# Redesigning a minibinder against a beta flower domain

The target, a 4-fold beta flower domain-containing protein from Anaerovorax sp. IOR16: MTKLWTWSGKFFGYRDGDNLWTYTGNHIGKLKGDIVFDKTGMYIGEIKSEKRLIFHMSHINRTLSPFSPHPRRATISRYSDYPGYAMYAGYKDFDYKKYLE

The starting minibinder, 84 residues long: QYYYFASVGEGGFLYYDDPEAVAKFVKEHLDAMIAYIERALREIEADDEDARAIKRGYREQLQMLKMMKNMSEEEIEEYFRSLQ

Modelled complex:
Amino acid sequence: MTKLWTWSGKFFGYRDGDNLWTYTGNHIGKLKGDIVFDKTGMYIGEIKSEKRLIFHMSHINRTLSPFSPHPRRATISRYSDYPGYAMYAGYKDFDYKKYLE
Amino acid sequence: QYYYFASVGEGGFLYYDDPEAVAKFVKEHLDAMIAYIERALREIEADDEDARAIKRGYREQLQMLKMMKNMSEEEIEEYFRSLQ
Repeated sequence: MTKLWTWSGKFFGYRDGDNLWTYTGNHIGKLKGDIVFDKTGMYIGEIKSEKRLIFHMSHINRTLSPFSPHPRRATISRYSDYPGYAMYAGYKDFDYKKYLE
Repeated sequence: QYYYFASVGEGGFLYYDDPEAVAKFVKEHLDAMIAYIERALREIEADDEDARAIKRGYREQLQMLKMMKNMSEEEIEEYFRSLQ
């Protein structure tokens, strides 16, 4: 499993195979390579710089087949946050709040 | 609508969707951005696999920003246009 932080440095959860999980145990996305899609198959972000989730504005048209989320998993430890990375033009932070609350 | 993060410490995020505006902001704040990243690197005391990966991300950005110190605002704008 690979731990993942947002671009702004908030601990989000982890990648397990082709599945993105919140640290609270919710299956919120499926990955194709480093590209993340929600259950409706819509692009919601991508992994950049090894362990950071980010949103690329020009990739919004990417899609995947819809999927049914797996059952909730046990909550894991909320690891420490890091300072944010500098943002690139054409990107914004991953919209993590709707998945963690 | 803004597409570029420009936090230089504890400030909020500013996003720009115009390469000219982003280049101007970056050039104006370049030294502060470098100082922020250098401070972030110094403050990470852990040396596990996660911490090392995070540090690599900071070093990548630091290298890019130091390269930009030798670029004109117009050259920086052209760089950001190529990313769109």

The site centres on the target's loop from Y82 to D93, which offers aromatic rings, small residues and accessible backbone. Nearby lie target W5, W7, S8 and M57, and a charged patch including K3, E50, K51 and R52. The binder initially engages mainly through helices 1 and 3.

All structures and outcomes here are predictions rather than measurements, and real binding may differ. Below, residues belong to the binder unless marked as the target's.

## 1. F13->Y

What does F13->Y, which adds a hydroxyl in helix 1, do? The modelled interaction gets stronger. F13 only rests against target S8, whereas Y13 hydrogen-bonds to the backbone of target W7, S8 and Y85 and also reaches target M87 and D93. These bonds probably outweigh the one Y36 loses to target G84. The mutation is kept.

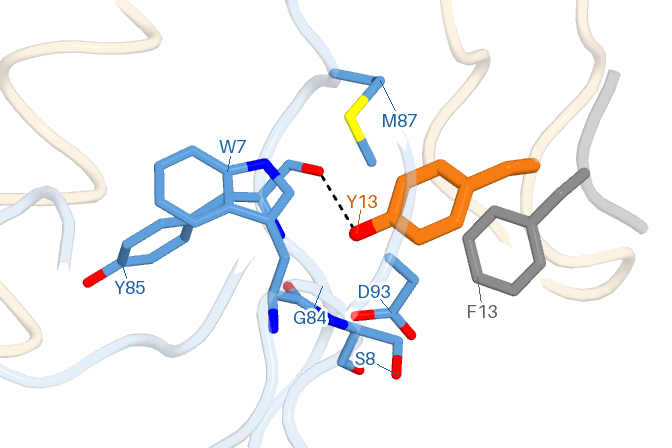
F13->Y (old side chain gray, new orange) with target W7, S8, Y85 and M87 (blue). Throughout, dashed lines are the polar contacts of just the one model drawn; some don't hold up in repeat predictions, and the text doesn't count them.

## 2. G9->K

Does G9->K, also in helix 1, make a difference? The design is about level by the score. Neither glycine nor lysine holds a steady contact with the target, so the added charge apparently finds no partner. G9 stays.

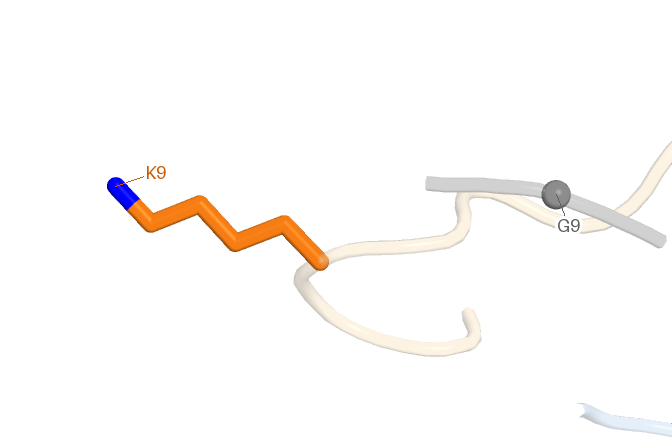
G9->K, with the old binder laid onto the new pose and no target residue nearby.

## 3. F80->L + L83->N

How does F80->L + L83->N fare in helix 4? The modelled interaction is essentially unchanged. Leucine only grazes target A89, against which F80 packs, and asparagine gives up L83's faint touch on the same residue. These contacts seem to matter little here, and neither mutation is kept.

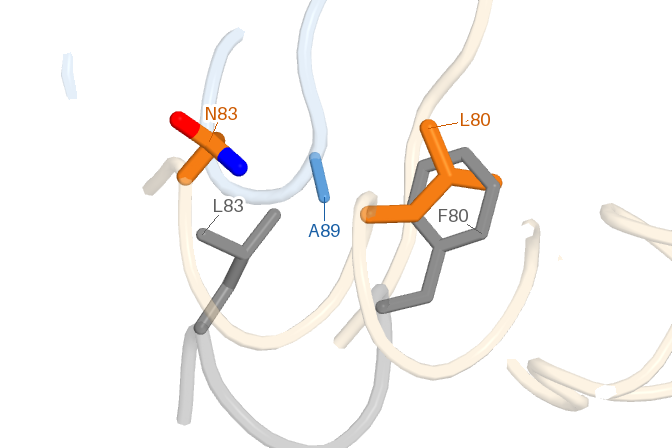
F80->L + L83->N beside target A89.

## 4. F5->L + A40->Y

What comes of F5->L + A40->Y? The design is far inferior by the score and is dropped. Position 5 loses a glancing contact with target M87, while tyrosine in helix 2 meets target P83 just as alanine does. The larger ring may crowd that spot, but the contacts alone do not explain so large a fall.

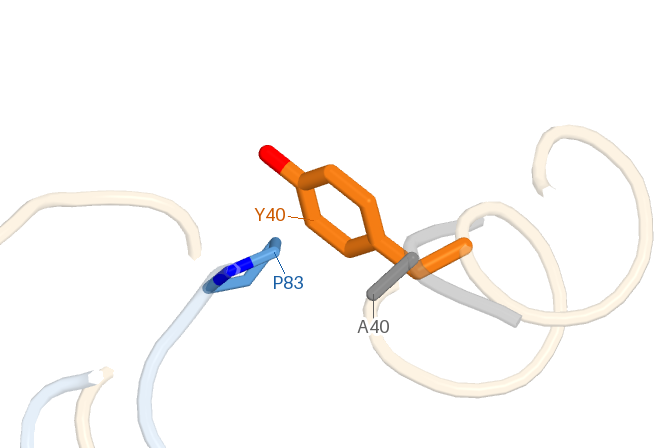
A40->Y beside target P83.

## 5. Y13->F + Y15->H + R56->V

And Y13->F + Y15->H + R56->V? The modelled interaction gets weaker. The pose shifts, position 13 loses its hydrogen bonds, loop residue 15 leaves target K92, and valine in helix 3 cannot replace R56's salt bridge to target E50. Y36 and Y58 gain hydrogen bonds, apparently too little compensation. Design 1 remains the best design so far.

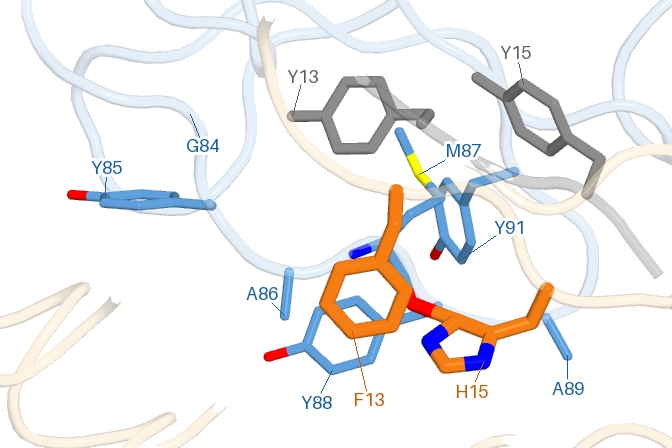
Y13->F + Y15->H near target Y85, M87 and Y91.

## 6. Y13->H

How does another polar ring, Y13->H, compare? It is far inferior by the score. Histidine touches target S8 but makes none of tyrosine's bonds to the target backbone, probably because it is too short. Since phenylalanine also lacks them, the position seems to need both reach and a polar tip. Y13 stays.

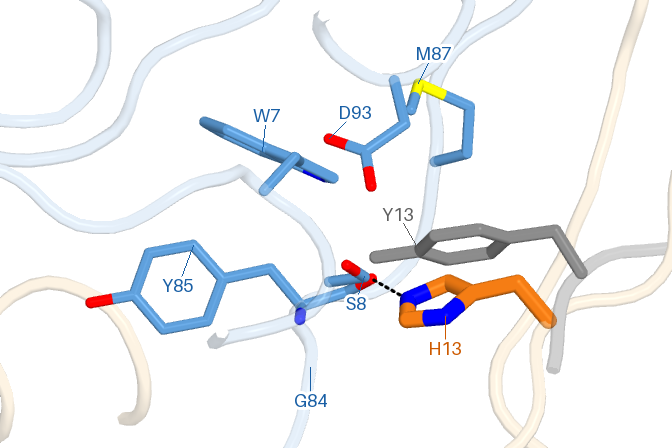
Y13->H among target W7, S8, Y85 and D93.

## 7. I44->G + Y58->L

What follows from I44->G + Y58->L? The modelled interaction weakens, and the pair is set aside. Loop residue 44 nearly loses target Y82. In a shifted pose, L58 in helix 3 lies against target Y82, P83 and Y85, without tyrosine's bond to the P83 backbone. A looser binder loop or the missing ring could be responsible.

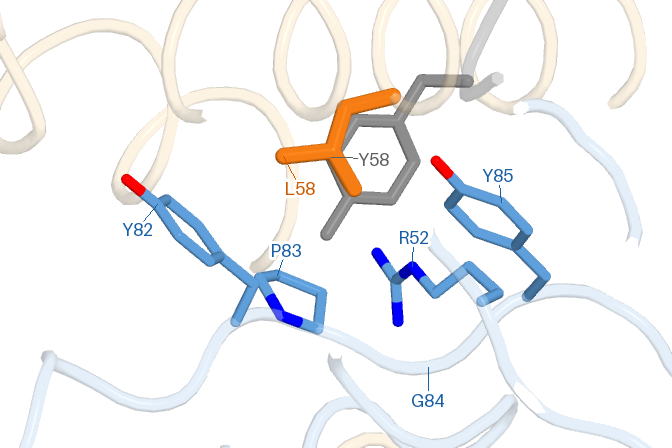
Y58->L with target Y82, P83 and Y85.

## 8. G12->L + I37->A

Where does G12->L + I37->A lead? The design is far inferior by the score and is discarded. Neither position steadily contacts the target before or after, though Y13 loses its bond to target W7. The cause may be indirect, perhaps altered packing of binder helices 1 and 2.

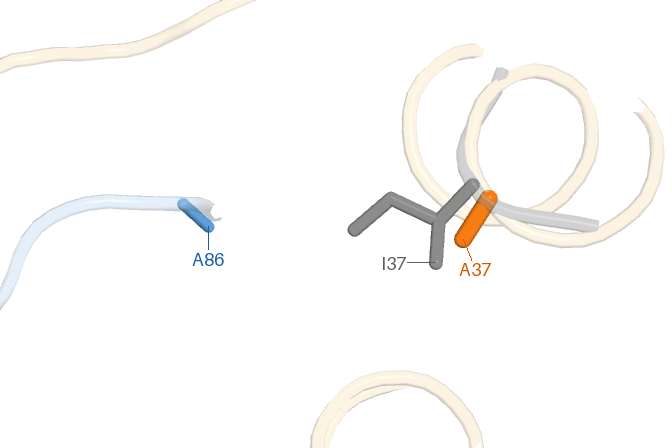
I37->A near target A86.

## 9. A6->V + E49->K + E60->L + Q61->I

What happens with A6->V + E49->K + E60->L + Q61->I? It is far inferior by the score, so design 1 stands. Beforehand, A6 meets target M87, E49 and E60 skim target K51 and S49, and Q61 hydrogen-bonds to target A86 and Y88. Isoleucine's side chain cannot form such bonds, but the new pose is too uncertain to show which mutation matters.

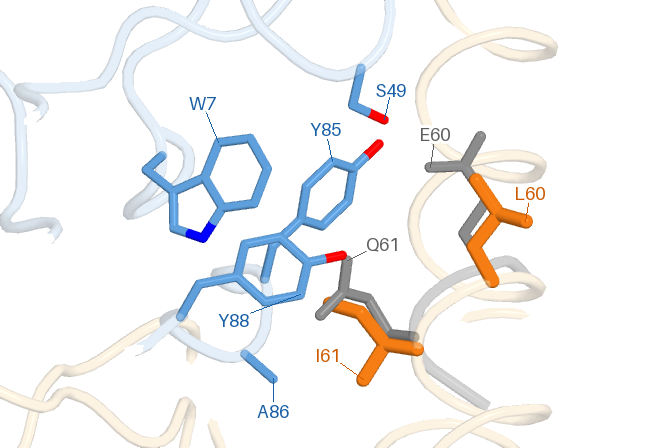
Q61->I + E60->L laid onto the earlier pose, near target S49, A86 and Y88.

## 10. Y16->P + R56->H + Y58->F

How does Y16->P + R56->H + Y58->F turn out? The modelled interaction strengthens, and all three carry forward. The binder shifts, and loop residue P16 meets target G90, where Y16 has no steady contact. F58 loses the bond to target P83 but covers target P83, G84 and Y85, while H56 gives up the salt bridge. Proline may stiffen the loop usefully, though its share cannot be separated.

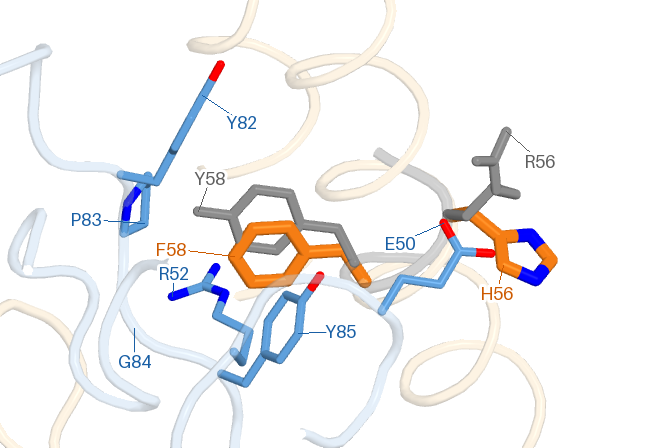
Y58->F + R56->H with target E50, P83, G84 and Y85.

## 11. P19->F + H56->R

What is the effect of P19->F + H56->R? The design is superior by the score and becomes the best design so far. As the pose moves again, F19 in helix 2 settles on target A89 and G90, a contact proline lacks. Such small residues plausibly let a flat ring approach closely. R56 also restores the salt bridge to target E50, so either mutation may contribute.

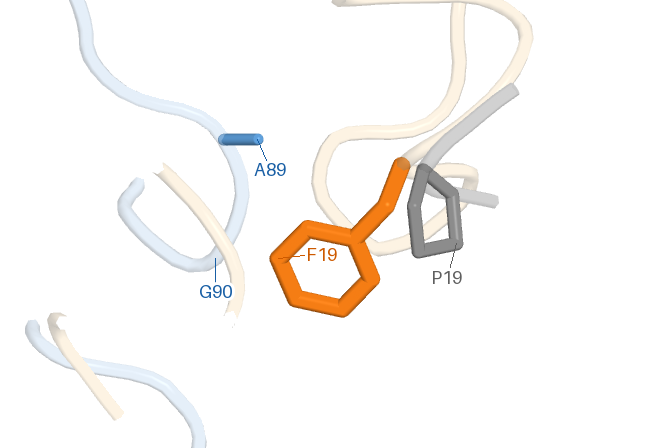
P19->F by target A89 and G90, with the old binder laid onto the new pose.

## 12. P16->Y + F58->L

What about P16->Y + F58->L? The modelled interaction gets weaker, and neither is kept. Y16 retains target M57 but loses target K92 and the backbone-to-backbone bond that P16 now makes with target G90. L58 keeps target Y85 but lets go of P83 and G84. Both losses could loosen the hold on the target's loop.

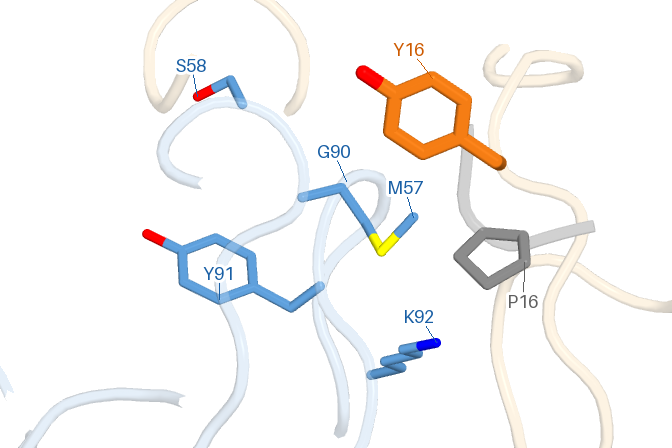
P16->Y with target M57, G90 and K92.

## 13. V22->H + L65->F

How does the binder take V22->H + L65->F? The design is superior by the score, and both are adopted. H22 in helix 2 touches target A89, as valine does. F65 in helix 3 reaches target A86, whereas leucine has no steady contact. The larger ring may fill a gap, although histidine could also help.

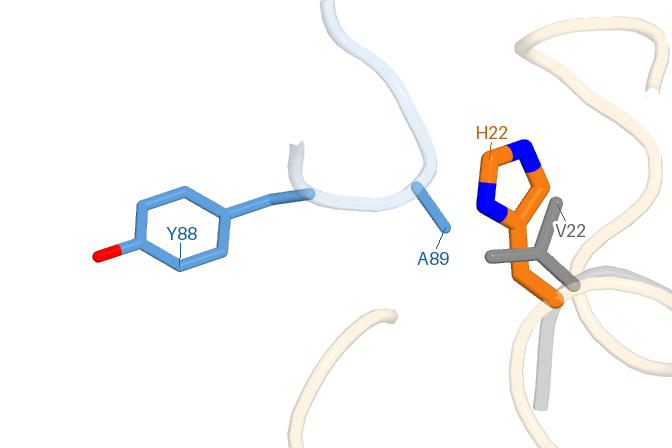
V22->H beside target Y88 and A89.

## 14. G9->K + G12->L + K24->R + M33->L

What does G9->K + G12->L + K24->R + M33->L bring? The modelled interaction gets stronger, and all four are kept. Unlike the glycines, K9 leans on target Y85 and L12 on target A86 and M87, while Y13 regains a bond to target Y85. Position 24 stays out of contact, and position 33 loses a faint touch on target A86.

Added packing is a likely reason. K9 and L12 find no steady partners in designs 2 and 8, which suggests their value depends on the pose and accompanying mutations.

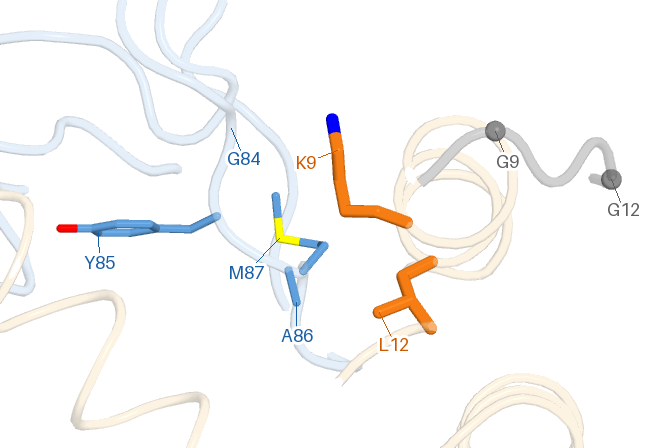
G12->L + G9->K by target Y85, A86 and M87, with the old binder laid onto the new pose.

## 15. L12->I + Q61->I

Does L12->I + Q61->I change the picture? The design is inferior by the score and is dropped. I12, branched closer to its backbone, loses target A86 and M87. I61 keeps only target Y85, forfeiting glutamine's hydrogen bonds to target A86 and Y88. Shape at one position and polarity at the other may both matter.

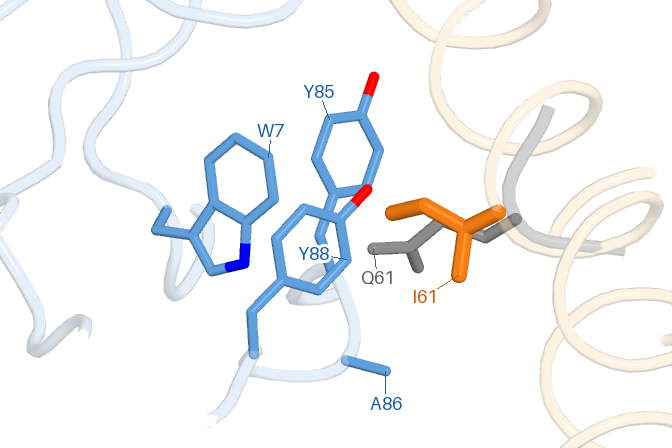
Q61->I with target Y85, A86 and Y88.

## 16. F19->T

What does F19->T do on its own? The modelled interaction stays about the same. The smaller threonine holds target A89 but not G90, and H22 loses a bond to target A89. New backbone bonds from L83 and Q84 to target Y91 and H56 may compensate. F19 is retained, though its ring seems dispensable.

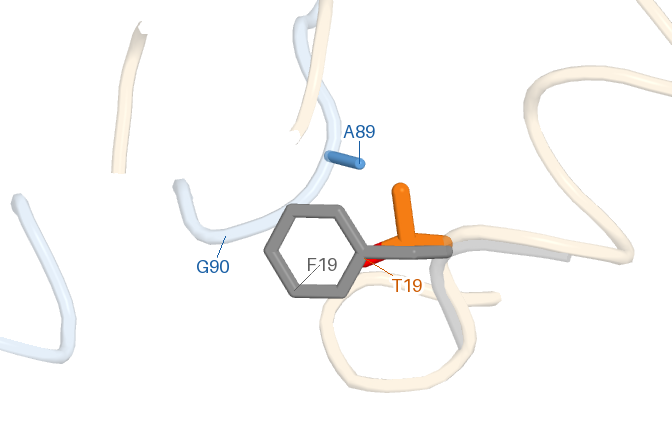
F19->T beside target A89 and G90.

## 17. P16->E + F19->M

How does P16->E + F19->M compare? It is inferior by the score and is set aside. E16 keeps target G90 and K92, trading target M57 for M87 and Y91, while M19 loses target G90. Threonine loses that contact without penalty, so proline's missing rigidity may be the cause, but the contacts do not settle it.

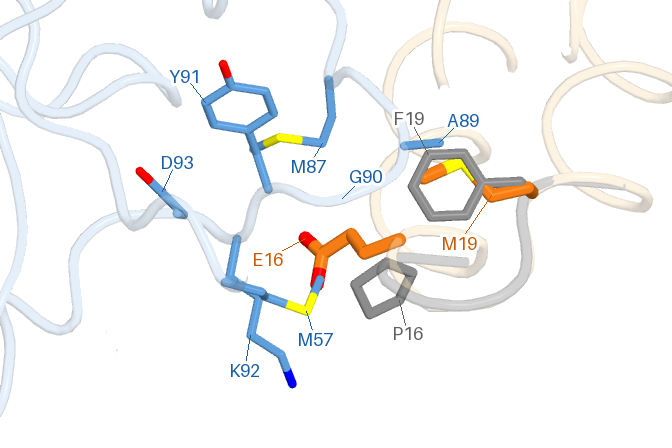
P16->E + F19->M among target M57, M87, A89, G90 and K92.

## 18. D50->G + Q84->Y

What results from D50->G + Q84->Y? The modelled interaction weakens, and neither carries forward. Glycine in helix 3 removes D50's salt bridges to target K3 and K51. At the binder's tip, Y84 lies against target H56, S58 and G90 but lacks Q84's bonds to target S58 and A89. Y13 also loses its bond to target Y85. The added packing apparently cannot repay these polar losses.

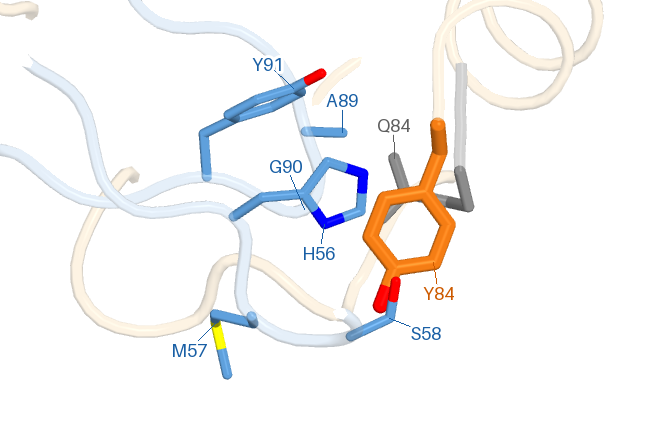
Q84->Y with target H56, S58, A89 and G90.

## 19. F19->L + F58->W

Where does F19->L + F58->W land? It is far inferior by the score and is discarded. L19 keeps target A89 but loses G90. W58 trades target G84 for Y82 while retaining P83 and Y85. Since position 19 tolerates threonine, tryptophan's bulk is the likelier cause, though it is not tested alone.

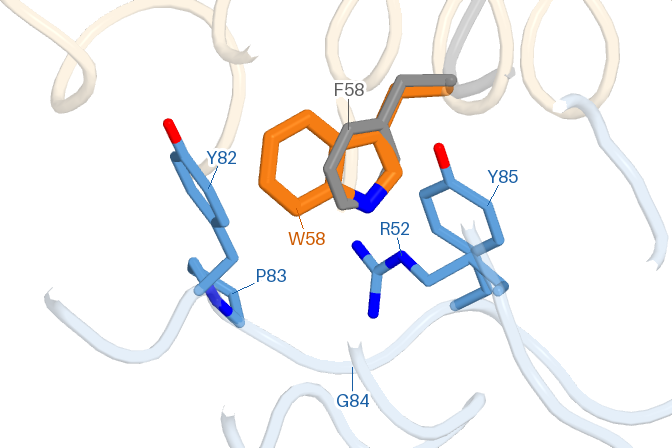
F58->W with target Y82, P83, G84 and Y85.

## What the predictions favor

Design 14 is the best overall, far superior to the start by the score: QYYYFASVKEGLYLYPDDFEAHARFVKEHLDALIAYIERALREIEADDEDARAIKRGFREQLQMFKMMKNMSEEEIEEYFRSLQ

It carries G9->K + G12->L + F13->Y + Y16->P + P19->F + V22->H + K24->R + M33->L + Y58->F + L65->F.

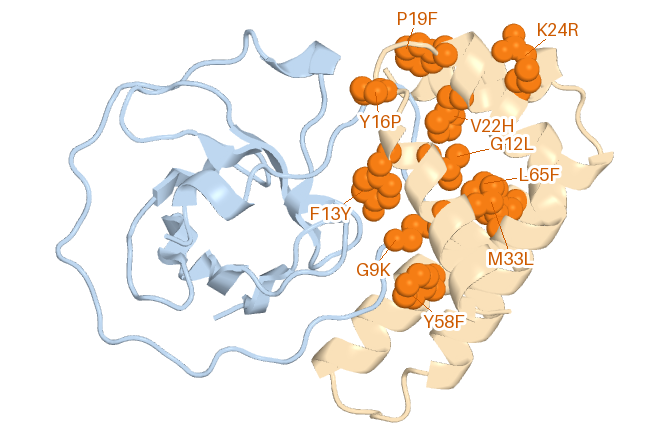
The final complex, target pale blue and binder pale orange, with changed side chains as orange spheres.

The predictions favor a binder that follows the target's Y82 to D93 loop and hydrogen-bonds to its backbone. Tyrosine at 13 has the clearest support, from single mutations. Q61 and H22 add further bonds to that backbone, and P16 pairs its own backbone with target G90.

Around these bonds, the favored packing comes from leucine at 12, lysine's long chain at 9 and phenylalanines at 58 and 65, while position 19 accepts phenylalanine or threonine. An acid at 50 complements target K3 and K51, and arginine at 56 complements target E50. Most of these preferences are inferred from combined mutations.

The predictions disfavor histidine or phenylalanine at 13. Less certainly, they argue against leucine or tryptophan at 58, isoleucine at 61, a bulky ring at 40, replacing P16, and trimming away the side chains of I37, I44 or D50.